Interviewer: A lone tryptophan sits at one end of a helical site on our target, protein unc-13 homolog isoform X1 from Elaeis guineensis var. tenera.

The target sequence is: MQKMEQADSSRRSSKNQSTPTPVLAILAKDIGDLASKEKALFSPILKKWHPLAAGIAVATLHSCYGNELKQFISGVTELTPDTVQVLKAADKLEKALVHIAVEDSVDSDDGGKSLIREMPPYEAESAIANLVKTWIKTRVDRLKESFDRNLQQEEGSYCTIRCICDCFYN

The starting design, a 68-residue minibinder, is: MSERERERKKEKLEEDMRQYFIVEDKLKEYNERTRNSSASPSEREEHIALLRRFVQLYFSIAEGIRSL

The predicted pose of the binder on its target:
């Protein structure tokens, strides 16, 4: 029964919204909390266990979160508050993880170049821009088609044009 | 701290370290498997749960080392 609701409300855009806060935003916060504590509290301890423990850990987390984010982005068809929340959280996380990897790599011989190379940017800002661009294009095309149809039909309905203009400006 | 408590903490730390590398390997295997193909919803939930466990193990190892 709930699957049919999912099909009916696909234009409602909240298909990945079975929870109040998106899972990927929660996950980004949890990993970001690790990054904050690791930099301040744990990195000096763990270097005795593993010389690049923090750097390797954040590179692994970056890669795994990025994989889930990429799949999330590929399934997004419109810009929603939840989608924006996820993409903003992802951008903040990416910067925090790269910062830790750079700081942890200061003592390594290669300066951490191999580790940082495995942490390409998430492109969350680019994803937002593309969604906004697509949204604008779709609405412009819709309005253009409506105007073209009415102008080509010399008997265009003024009532139809008035309803569209009222909805657009209100 | 008693010697028995210290031994329990060492055993927990060793188990946490073992699990950490097992979970790390599973995370890397998932990324390789899904590089060119999408994962099912249940596979994605399991992957997210593994990620959270990886974070928890990392904290637990750091605390274990500090407390010894």
């Amino acid at each position: 029964m709930q699957k049919m609701e999912q099909a009916d409300s696909s234009r409602r855009s909240s298909k990945n919204q079975s929870t109040p806060t998106p899972v990927l935003a929660i996950l980004a916060k949890d990993i970001g909390d690790l990054a904050s504590k690791e930099k301040a509290l744990f990195s000096p301890i763990l270097k005795k266990w593993h010389p690049l423990a923090a750097g390797i850990a954040v590179a692994t987390l970056h890669s795994c979160y990025g994989n889930e984010l990429k799949q999330f982005i590929s399934g997004v068809t419109e810009l929603t508050p939840d989608t924006v929340q996820v993409l903003k959280a992802a951008d903040k996380l990416e910067k925090a993880l790269v910062h830790i990897a750079v700081e942890d790599s200061v003592d390594s011989d290669d300066g951490g170049k191999s580790l940082i190379r495995e942490m390409p940017p998430y492109e969350a800002e680019s994803a937002i821009a593309n969604l906004v661009k697509t949204w604008i294009k779709t609405r412009v095309d819709r309005l253009k088609e409506s105007f073209d149809r009415n102008l080509q039909q010399e008997e265009g309905s003024y009532c139809t044009i008035r309803c569209i203009c009222d909805c657009f400006y209100n | 701290m008693s010697e028995r408590e210290r031994e329990r903490k060492k055993e927990k730390l060793e188990e946490d370290m073992r699990q950490y590398f097992i979970v790390e390997d599973k995370l890397k295997e998932y990324n390789e498997r899904t590089r060119n193909s999408s994962a099912s919803p249940s596979e994605r939930e399991e992957h997210i749960a593994l990620l959270r466990r990886f974070v928890q193990l990392y904290f637990s190892i750091a605390e274990g080392i500090r407390s010894l």

How do they fit together?

Designer: All structures and binding outcomes here are computed predictions, not measurements. The binder lays two helices across the site, both touching that tryptophan, W49. Helix 2 covers a largely hydrophobic stretch, while the connecting loop and nearby helix ends meet the target's polar N67, E68 and Q71.

Interviewer: Would the binder mutation F54N make binding worse or better?

Designer: Far worse, by prediction. F54, on helix 2, rests against the target's A57, T60 and L61. Asparagine is smaller and polar, so it probably leaves that patch poorly covered, although this design yields no reliable bound structure to inspect. F54 stays.

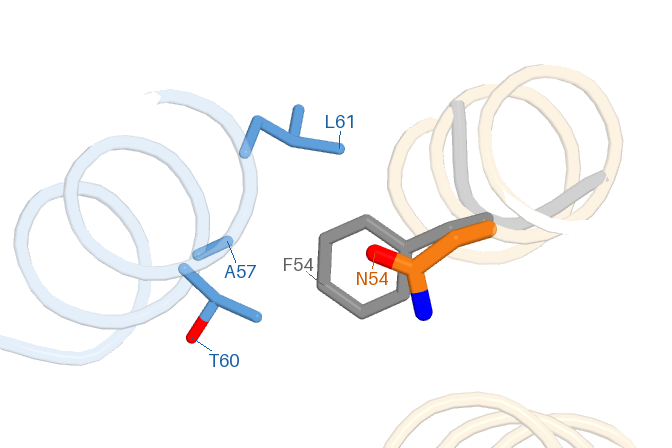
F54N beside target A57, T60 and L61, with the old side chain in gray, the new one in orange and target residues in blue. Here and below, any dashes link polar atoms that lie close in one sampled model; the discussion ignores those that don't recur across predictions.

Interviewer: Is V55M bad news for binding?

Designer: No, it's predicted to be good news. Valine on helix 2 touches the target's L34 and L61; methionine keeps both and reaches I31 too. Its longer, flexible side chain seems to fill this hydrophobic space better. Among the shifts elsewhere, binder Y30 gains a hydrogen bond to target Q71. This becomes the best design so far.

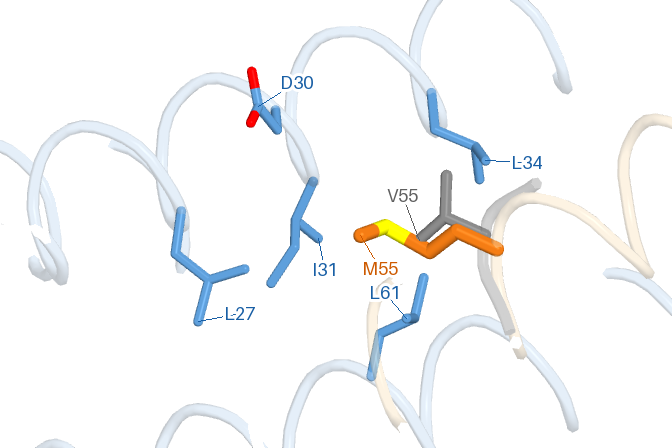
V55M with target I31, L34 and L61.

Interviewer: Does R66M, added to that design, lose or gain affinity?

Designer: Neither, as modelled. Near the end of helix 2, arginine lies against target I45, and methionine touches F42 as well. The added hydrophobic contact brings no clear benefit, so R66 remains.

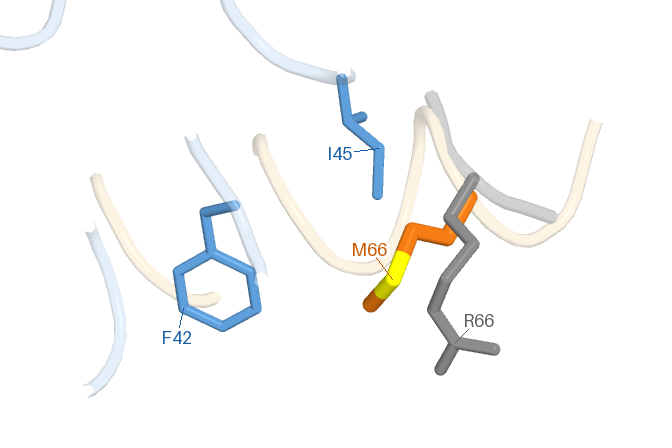
R66M with target F42 and I45.

Interviewer: Does N31Y show enhanced affinity over the best design so far?

Designer: No, predicted affinity is greatly diminished. N31, on helix 1, hydrogen-bonds to target S63 and N67. Tyrosine merely leans on N67, and binder Y30, I48 and L51 also lose contacts. The ring is probably too bulky for a spot that suits a short polar group, and it is dropped.

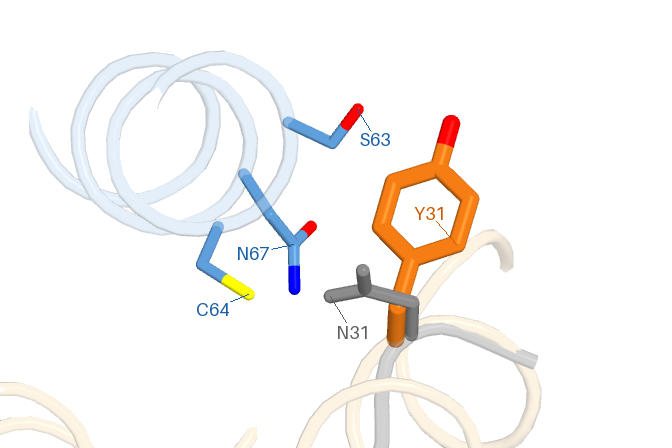
N31Y with target S63, C64 and N67.

Interviewer: Does R44Y make this a weaker binder?

Designer: Yes, much weaker in the prediction. R44, on helix 2, forms a salt bridge with target E68, hydrogen-bonds to its backbone and lies against Q71. Tyrosine touches the target's V23 and E68 but supplies neither the charge nor that bond, which likely explains the drop. Binder Y30, I48 and L51 again lose contacts. Arginine stays.

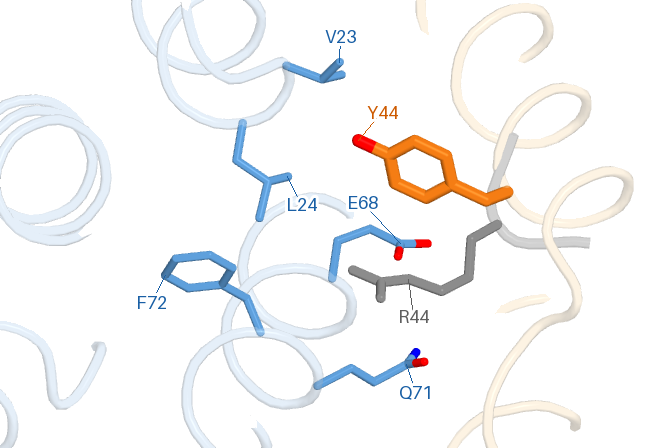
R44Y with target V23, E68 and Q71.

Interviewer: Does binding survive T34S/H47L intact?

Designer: No, it is predicted to weaken sharply. T34, on helix 1, hydrogen-bonds to target N67, while H47, on helix 2, touches target C64 and hydrogen-bonds to E68. Leucine's side chain cannot form such a bond, which may matter. But there is no trustworthy bound structure, and either mutation could be responsible. Neither is kept.

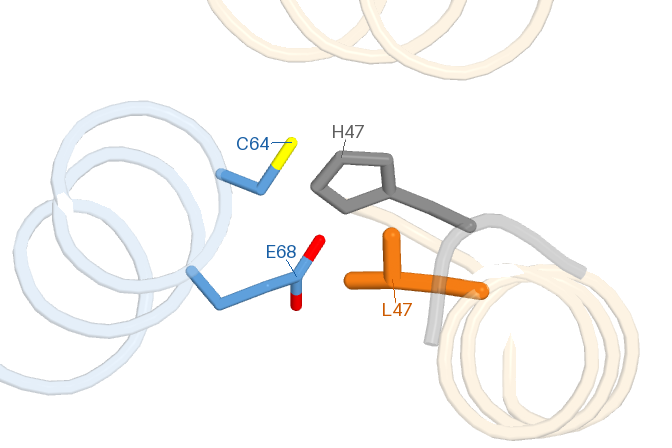
H47L with target C64 and E68.

Interviewer: Would M17K/R52Y make binding worse or better?

Designer: Better, as computed. On helix 1, lysine touches target W49 as methionine does. On helix 2, tyrosine trades arginine's salt bridge with target D30 for a hydrogen bond and packing there, still touching target L27. Meanwhile, binder L51 loses touch with target L27 and L61. The ring may suit this partly polar surface, but the gain belongs to the pair, and both are carried forward.

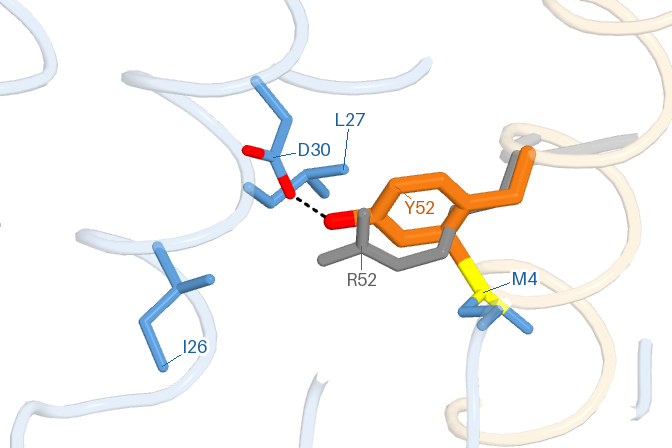
R52Y with target L27 and D30.

Interviewer: Is N31P/A62S bad news for binding?

Designer: Yes, predicted binding is worse. Proline loses asparagine's hydrogen bonds to target S63 and N67 and may distort helix 1, where Y30 loses its bond to target E68. On helix 2, serine keeps alanine's contacts with target F42 and L46 and adds a hydrogen bond to E38. Proline is the likelier cause, though the pairing leaves that open. Both are dropped.

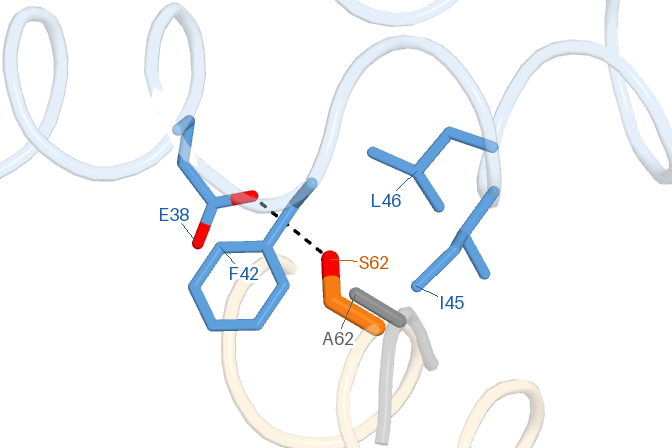
A62S with target E38, F42 and L46.

Interviewer: Does L51I lose or gain affinity?

Designer: It gains predicted affinity. Leucine at this helix 2 position now rests on target C64; isoleucine holds that contact and recovers the one with target L27. The two are the same size, so branching closer to the backbone presumably gives a better fit. L51I joins the best design so far.

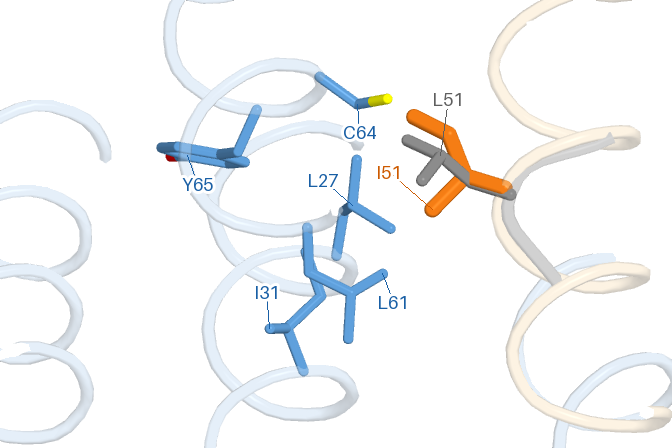
L51I with target L27 and C64.

Interviewer: Does E24R/A39G show enhanced affinity over that design?

Designer: No, computed affinity is comparable. Position 24, on helix 1, only grazes target I56 and T60 with either charge. Loop position 39 bonds to target Q71 through its backbone, which glycine also provides. Binder Y30 loses its hydrogen bonds to target E68 and Q71 without evident cost. The pair is not adopted.

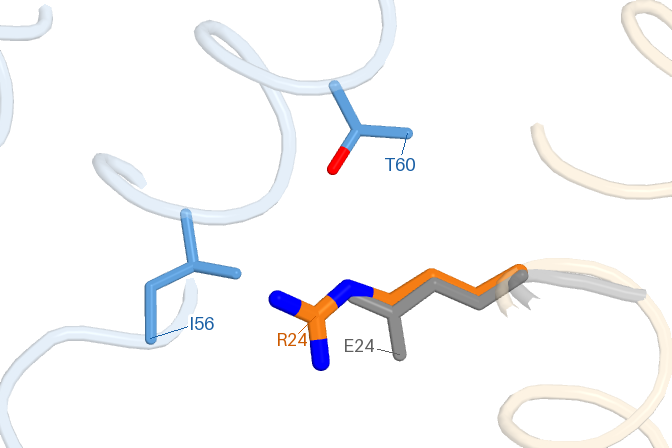
E24R with target I56 and T60.

Interviewer: Does R66G make this a weaker binder?

Designer: No, modelled binding is essentially unchanged. Glycine gives up most of arginine's contact with target I45. Since methionine is also neutral here, this side chain appears to contribute little. The best design so far stands.

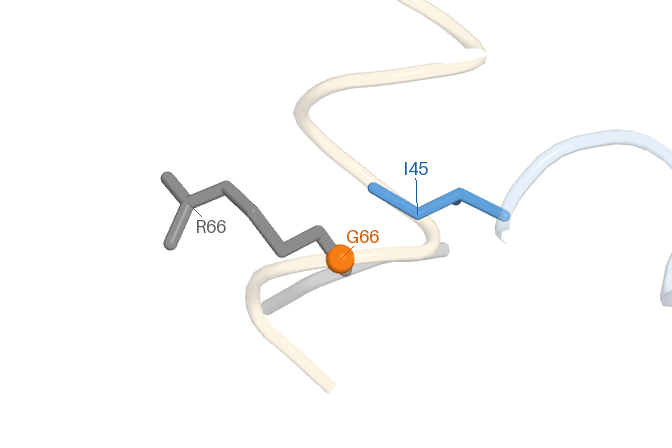
R66G with target I45.

Interviewer: Does binding survive A39G on its own?

Designer: Yes, it is predicted to stay intact. The backbone bond to target Q71 persists, and binder S38 now settles against that residue, while binder Y30 again loses its hydrogen bonds. Alanine's methyl group seems dispensable, but removing it offers no advantage, so A39 stays.

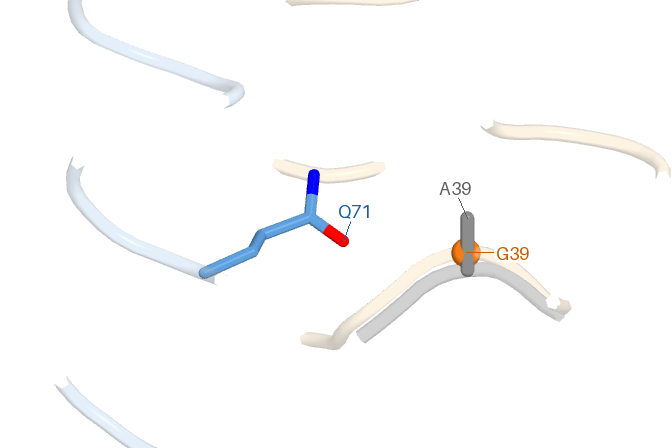
A39G with target Q71.

Interviewer: Would E24R/Y58H make binding worse or better?

Designer: Neither, by prediction. Position 24 still hardly reaches the target. Y58, on helix 2, touches target L34, E38, L46 and A57 and hydrogen-bonds to E38. The smaller histidine keeps that bond and the packing against both leucines, which may be enough, even with binder Y30's bonds gone. Neither mutation is retained.

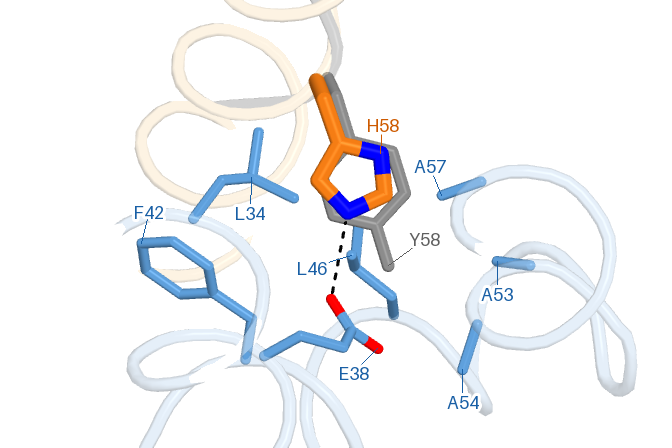
Y58H with target L34, E38, L46 and A57.

Interviewer: Is F59A bad news for binding?

Designer: No, the prediction is neither good nor bad. Alanine on helix 2 still touches target F42, as phenylalanine does, although binder Y30 loses its bond to target Q71. The large ring apparently adds little here. With nothing gained, F59 remains.

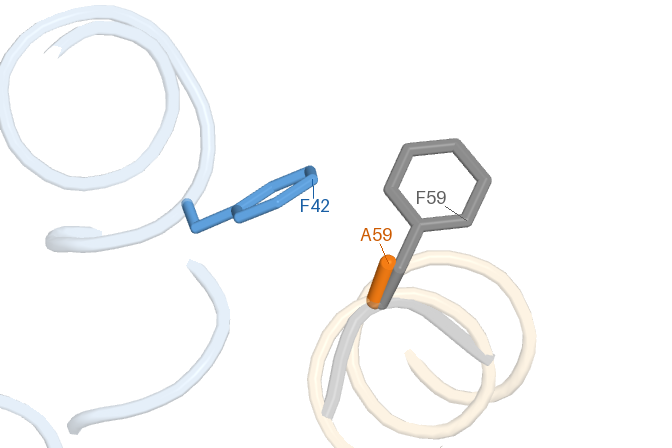
F59A with target F42.

Interviewer: Does S38P lose or gain affinity?

Designer: Expected affinity is about the same. Serine and proline both just brush target Q71, and binder Y30's bond to it disappears. The loop probably accommodates proline's rigid backbone, but the mutation is not carried forward.

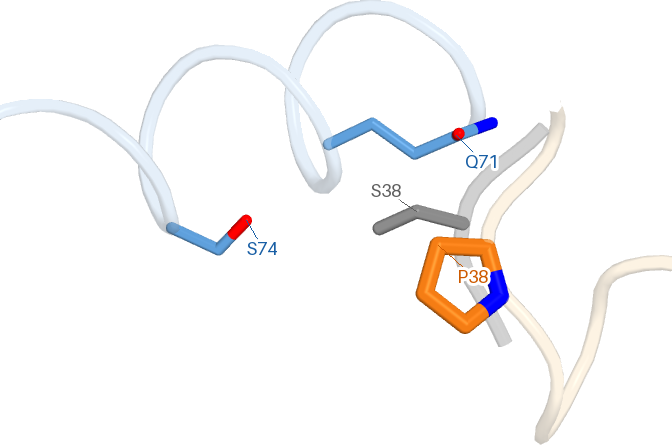
S38P with target Q71 and S74.

Interviewer: Does the binder's L27I enhance affinity over the best design so far?

Designer: No, predicted affinity is diminished. Either side chain touches target C64, but with isoleucine, binder N31 loses its hydrogen bond to target S63. Branching near the backbone may nudge helix 1, disturbing the asparagine one turn along. Leucine stays.

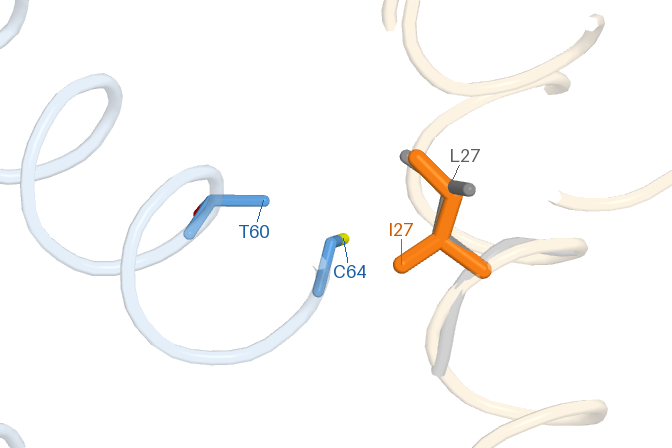
Binder L27I with target T60 and C64.

Interviewer: Which design comes out best overall?

Designer: The one carrying M17K/L51I/R52Y/V55M. It is predicted to bind far better than the start, with a confidently modelled interface.

Its sequence is: MSERERERKKEKLEEDKRQYFIVEDKLKEYNERTRNSSASPSEREEHIALIYRFMQLYFSIAEGIRSL

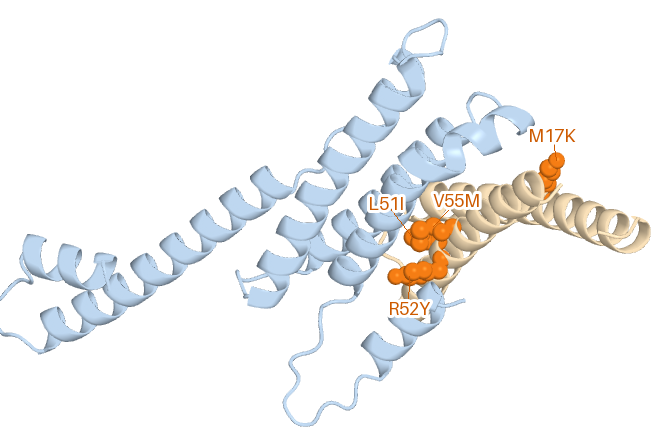
The whole final complex, with the target in pale blue, the binder in pale orange and side chains that differ from the start as orange spheres.

Interviewer: What does this target want from a binder?

Designer: The predictions favor well-fitted hydrophobic side chains along helix 2: phenylalanine at 54 against target A57, T60 and L61, methionine at 55 reaching target I31, and isoleucine at 51 between target L27 and C64. Tyrosine at 52 is favored together with lysine at 17. Binder K17, Y20, F21, I61 and I65 surround target W49, though no design isolates their contribution.

At the polar end, the predictions favor arginine at 44 for target E68 and asparagine at 31 for target S63 and N67, with leucine nearby at binder position 27 and the binder's T34 and H47 retained. They disfavor a small polar residue at 54, tyrosine at 31 or 44, L27I, and the pairs T34S/H47L and N31P/A62S. Binder positions 24, 38, 39, 58, 59 and 66 tolerate the substitutions tried, with no predicted gain.